Q: How does a small helical binder grip exposed strands dotted with acidic side chains, which give up their water reluctantly? The target is a Halobacterial output domain-containing protein from Natrialbaceae.

Target: MPMETYRLEIRETEEPGIDADVYDSDDTVAESTYVSYDDYDLEPPSSNSSDGQQSYAEEVTADVTTIDLQYERDDAGFVFRLLGDRDELASVRIDAEE

Starting binder, 68 residues: NALRRMPLISYERMVPFVRRKAPRLGASPEQADELIAIIEANPGRYPYSYSDLHKLIRRFIREIRRAA

A: Generally by pairing charges and covering whatever nonpolar surface is available. All structures and binding effects here are computed, not measured. Each trial makes swaps in the binder and is compared with the template, the best design so far.

Q: Is R13S/F17N/Y50V favourable or unfavourable for binding?

A: Strongly unfavourable, with no reliable pose predicted. In the template, R13 hydrogen-bonds to the backbone of target E15, while F17 and Y50 cover target E15 and Y34. Smaller side chains probably leave that patch bare, though their separate effects are unknown.

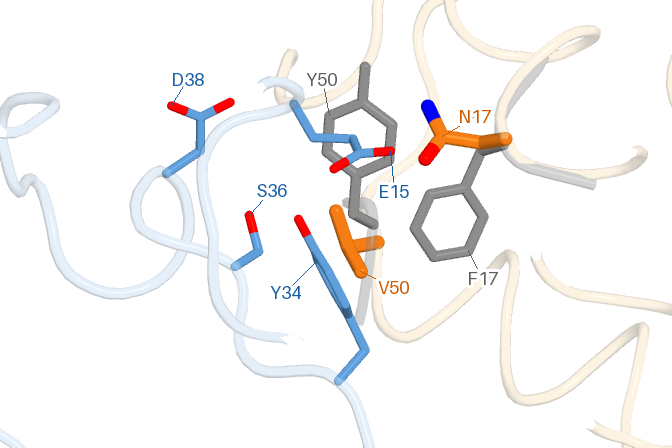
Y50V and F17N on the template's pose near target E15 and Y34, with old side chains gray, new ones orange and target residues blue. Throughout, dashed lines are the polar contacts of just the one model drawn; the text goes by what most predictions agree on, which may be fewer bonds.

Q: Following L25S, how does the binder compare with the template?

A: It is predicted to bind worse, and its placement becomes uncertain. L25, on helix 1, only grazes target S32, so contacts hardly explain this. Its nonpolar bulk may support the helix or the interface edge.

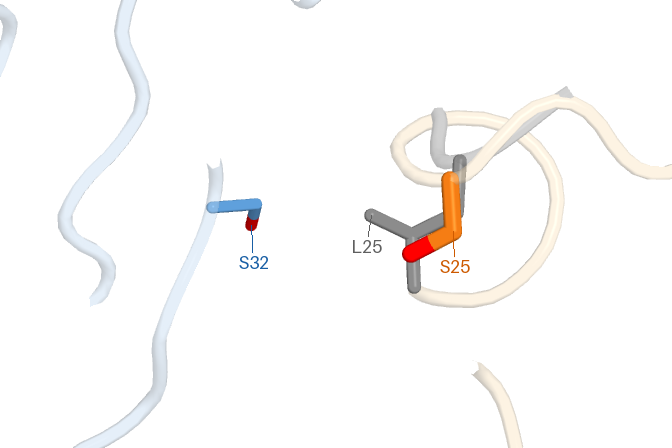
L25S on the template's pose, beside target S32.

Q: Does L25V/Y50E/H54F enhance affinity, reduce it or leave it unchanged?

A: It greatly reduces predicted affinity, leaving no dependable pose. Besides shortening L25, it puts an acid where Y50 meets target E15 and removes the H54 hydrogen bond to target S32. Any of these could contribute.

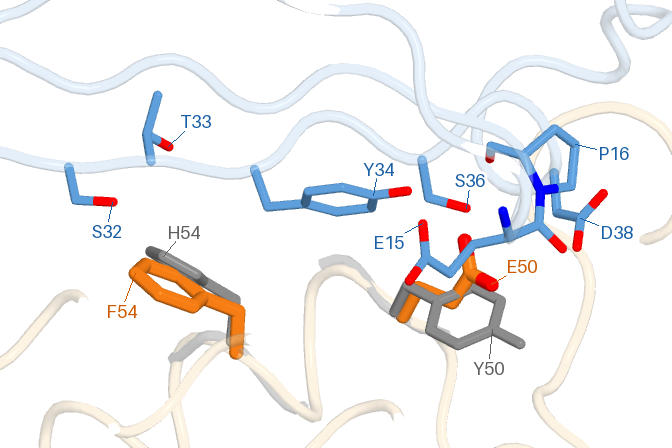
H54F and Y50E on the template's pose, near target E15, S32, T33 and Y34.

Q: Before I order P7T/R13V/R20L, does it hurt binding?

A: Yes, badly in the prediction, which finds no convincing complex. P7 has no lasting contact, but R20 forms salt bridges with target E15 and D19. Losing those and the R13 hydrogen bond plausibly unmoors helix 1.

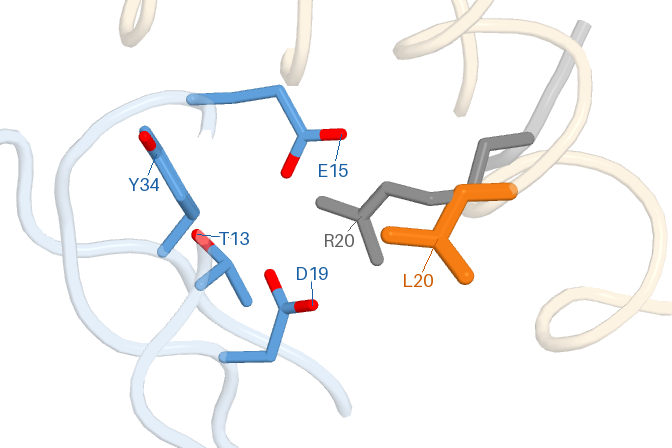
R20L beside target T13, E15 and D19.

Q: What does H54N do to affinity?

A: It raises predicted affinity, and this design becomes the template. On helix 3, asparagine keeps histidine's hydrogen bond to target S32 and its contact with target T33 and Y34. Binder L25 now reaches target V29 and binder Y50 reaches target S36, although binder S51 loses its bond to target D39. The smaller side chain may let the helices seat better.

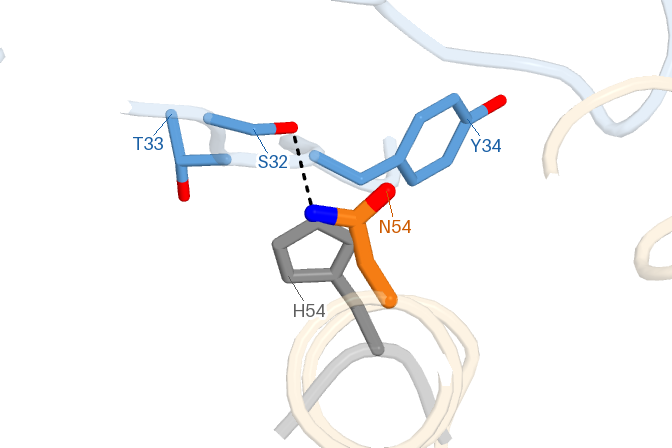
H54N against target S32, T33 and Y34.

Q: Is M6Q/E12A favourable or unfavourable?

A: Neither; it looks neutral in the prediction. Loop residue 6 and helix residue 12 make no persistent target contact before or after. The template stays.

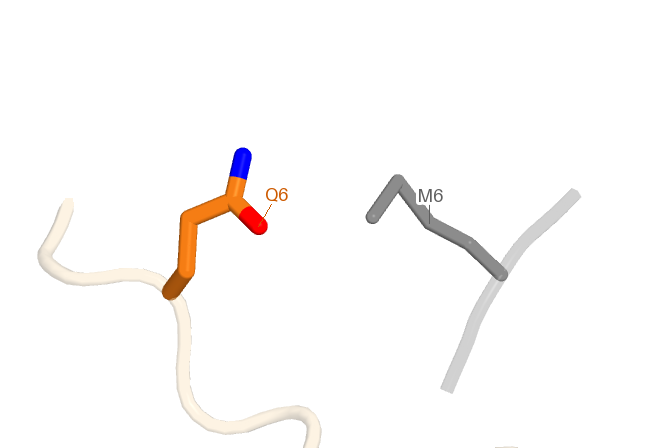
M6Q, with the old binder laid onto the new pose and no target residue close enough to draw.

Q: How does M6Q/R58V compare with the template?

A: It is expected to bind better, and both swaps carry forward. On helix 3, R58 bonds to target E31 and the backbone of target A30; valine instead lies along target V29 through S32. The pose shifts, Q6 touches target Y71, and binder R13 pairs with target D39. The previous trial hints that R58V matters more, but does not isolate it.

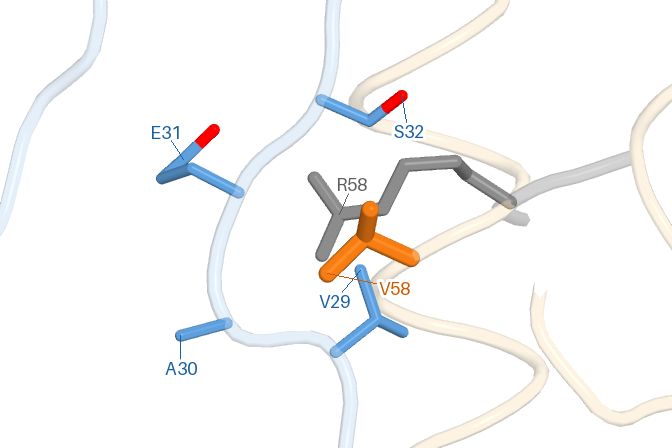
R58V beside target V29, A30, E31 and S32.

Q: How would you categorise R4Q/K55R/R62F?

A: As affinity-reducing, by prediction. K55 has salt bridges to target E31 and D68; R62 has one to target D24, plus a bond to the backbone of target V29. None of the new residues holds a contact, even the positive R55, so helix 3 probably loses anchorage.

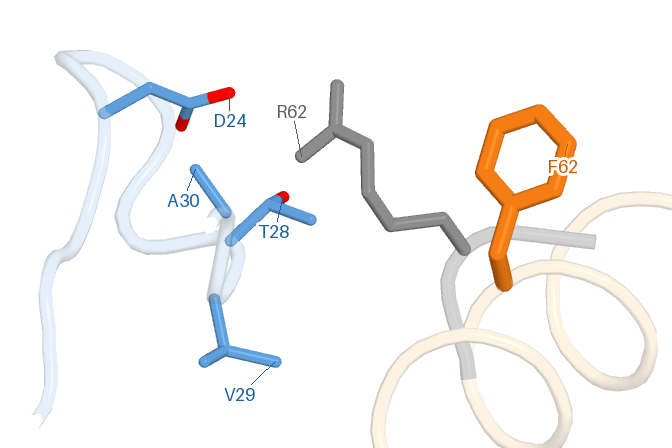
R62F near target D24, T28, V29 and A30.

Q: Would A2P/P7R/R45S hurt binding?

A: No, it is predicted to help, giving a new template. P7 rests against target D39 and Y40, whereas arginine forms a salt bridge with target D41 and bonds to the backbone of target D38. The pose shifts, restoring contact between binder F17 and target E15. Positions 2 and 45 stay clear of the target, so P7R is the likeliest cause, though untested alone.

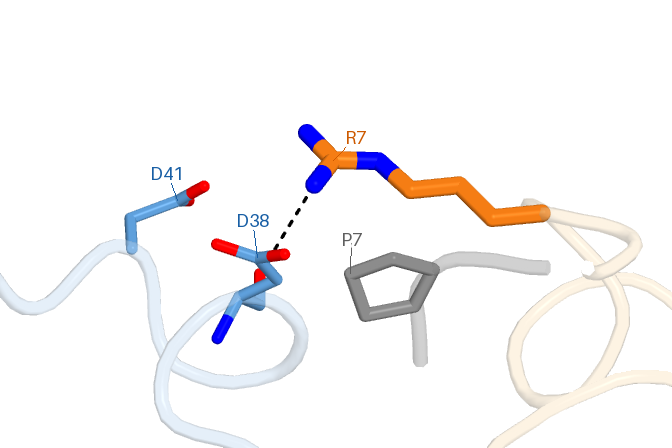
P7R with target D38 and D41, the old binder laid onto the new pose.

Q: What happens to affinity with R5P/L25F/V58R?

A: Predicted affinity falls sharply. Position 5 stays out of contact, F25 loses leucine's contact with target D21, and R58 regains its salt bridge to target E31. Meanwhile, binder N54, R62 and R65 each lose a contact. The long arginine may unsettle helix 3, but the swaps cannot be separated here.

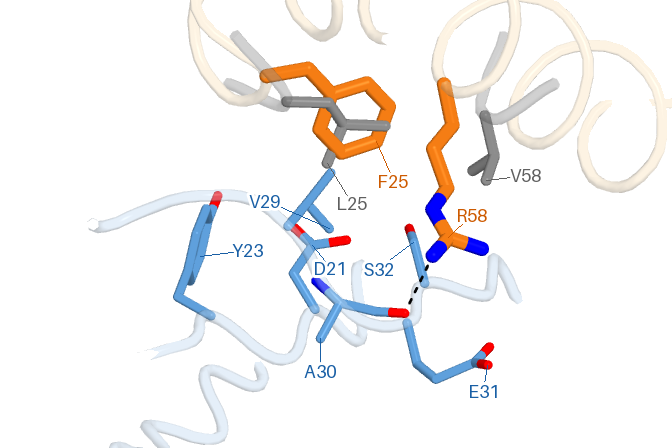
L25F and V58R near target D21, V29, E31 and S32.

Q: Is L25H favourable or unfavourable?

A: Unfavourable, as modelled. Leucine touches target D21, V29 and S32; histidine no longer reaches S32. Together with the serine result, this suggests that the position prefers a nonpolar side chain.

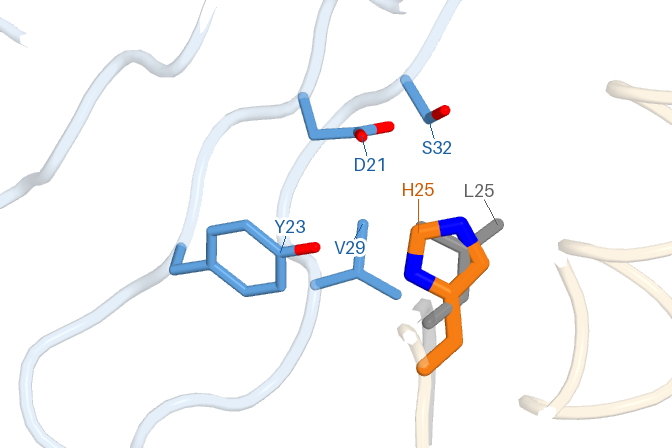
L25H among target D21, Y23, V29 and S32.

Q: Following R7D/R20H/L25Y, how does the binder compare?

A: It is predicted to bind far worse, without a trustworthy pose. Aspartate replaces the arginine paired with target D41, inviting repulsion, and histidine is a poor substitute for R20 at target E15 and D19. Tyrosine's share is unclear.

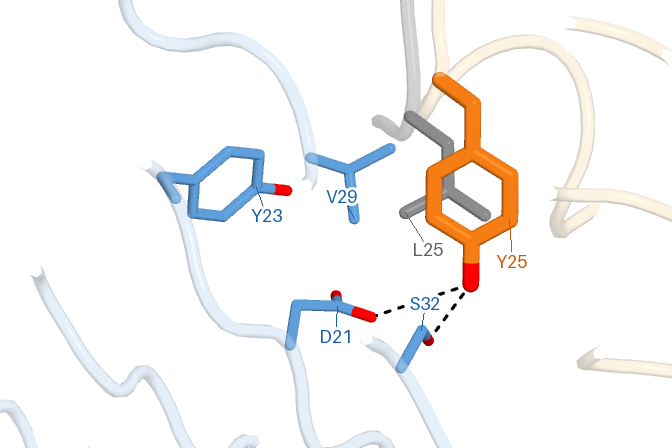
L25Y near target D21, Y23, V29 and S32.

Q: Which category fits E12A/L25F?

A: Affinity-neutral in the prediction, so the template stays. Position 12 remains out of contact, while F25 keeps target D21 and V29 and trades S32 for Y23. A nonpolar ring seems tolerated, which points toward V58R or R5P for the large drop with R5P/L25F/V58R.

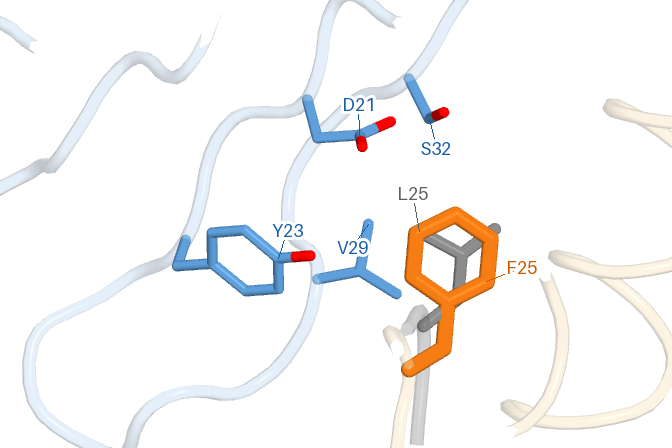
L25F among target D21, Y23, V29 and S32.

Q: Before R7F/F17Y goes on the order sheet, does it hurt?

A: Yes, predicted binding suffers. F7 leans on target D39 and Y40 but gives up arginine's bonds to target D38 and D41. Y17 keeps target Y34 but loses E15, and the pose shifts. Either swap could be responsible.

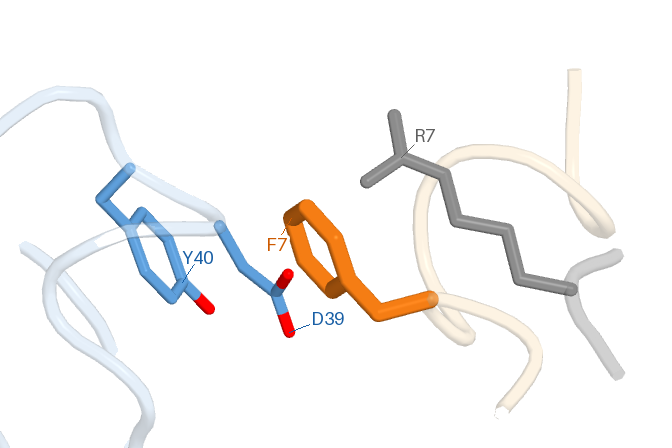
R7F beside target D39 and Y40, the old binder laid onto the new pose.

Q: What does F17P/R20N/R65Q do to affinity?

A: It lowers predicted affinity greatly. P17 loses target Y34 and may distort helix 1. N20 holds none of arginine's contacts with target T13, E15 and D19, and Q65 only brushes target T28 and V29. Binder R24 also loses salt bridges to target E9 and D21.

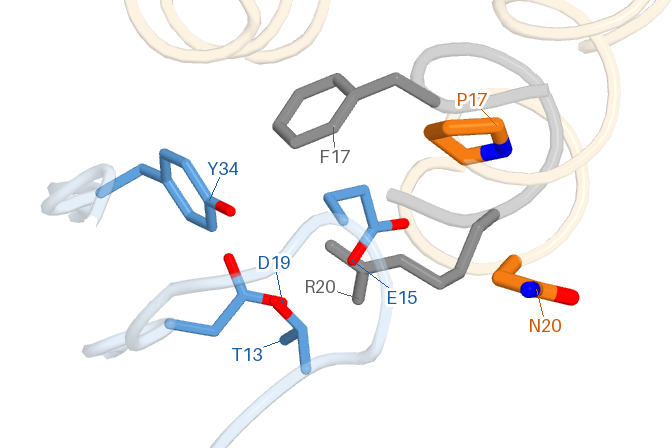
R20N and F17P near target T13, E15, D19 and Y34.

Q: Is F17R/L25Y/Y50K favourable or unfavourable?

A: Very unfavourable, by prediction. R17 gains salt bridges to target E15 and D19, and Y25 hydrogen-bonds to target D21 and S32. But K50 keeps only target Y34, losing E15 and S36. The new polar bonds apparently cannot replace the aromatic cover at positions 17 and 50.

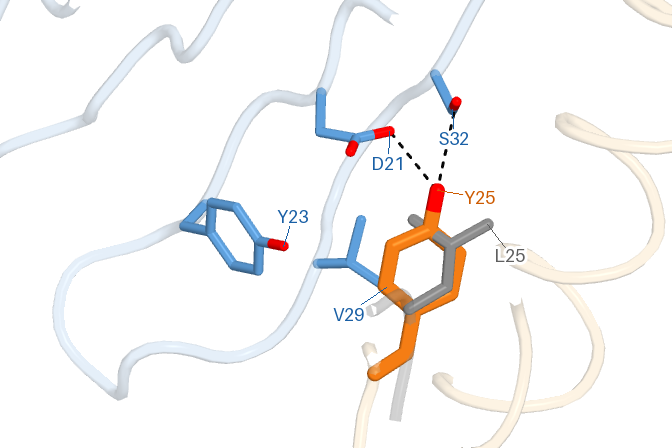
L25Y among target D21, Y23, V29 and S32.

Q: How does R7P/L25Q/N54H compare with the template?

A: It is expected to bind much worse, and no pose is credible. It removes the R7 salt bridge to target D41, puts a polar group by target V29, and restores the less favoured histidine beside target S32. All three may contribute.

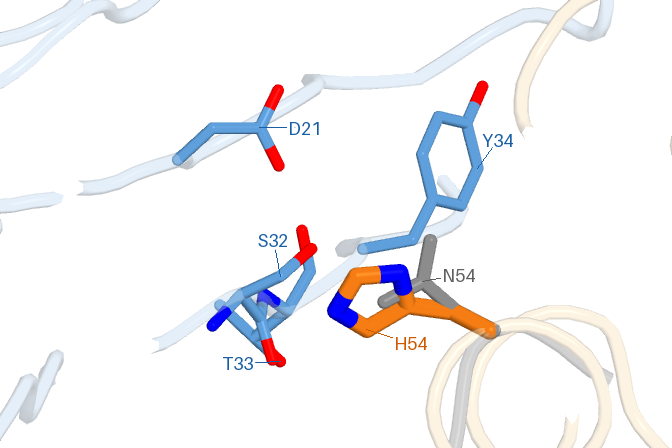
N54H on the template's pose, near target S32, T33 and Y34.

Q: Which design is best overall?

A: The one carrying A2P/M6Q/P7R/R45S/H54N/R58V. It is predicted to bind far better than the start, with a confidently modelled interface.

Final binder: NPLRRQRLISYERMVPFVRRKAPRLGASPEQADELIAIIEANPGSYPYSYSDLNKLIVRFIREIRRAA

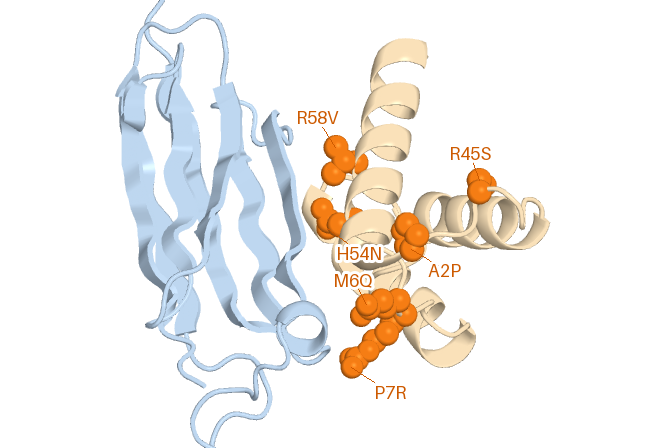
The final complex, with the target pale blue, the binder pale orange and side chains that differ from the start as orange spheres.

Q: What does this target want from a binder?

A: The predictions favour positive side chains facing its acids. Binder R20, K21 and R24 share target E9, E15, D19 and D21, while binder R7 pairs with target D41, R13 with target D38, and R62 with target E31.

They also favour aromatic rings at binder 17 and 50 over target E15 and Y34, leucine or phenylalanine at 25 by target V29, and asparagine at 54 bonding to target S32. Valine appears preferable to arginine at 58. Much of this rests on grouped swaps, with only positions 25 and 54 changed alone.

Avoid polar residues at 25, acids facing the target's acids, and removing the arginines at 7, 20 or 62. Nor should the aromatic pair be traded for charge: extra salt bridges do not by themselves improve predicted binding.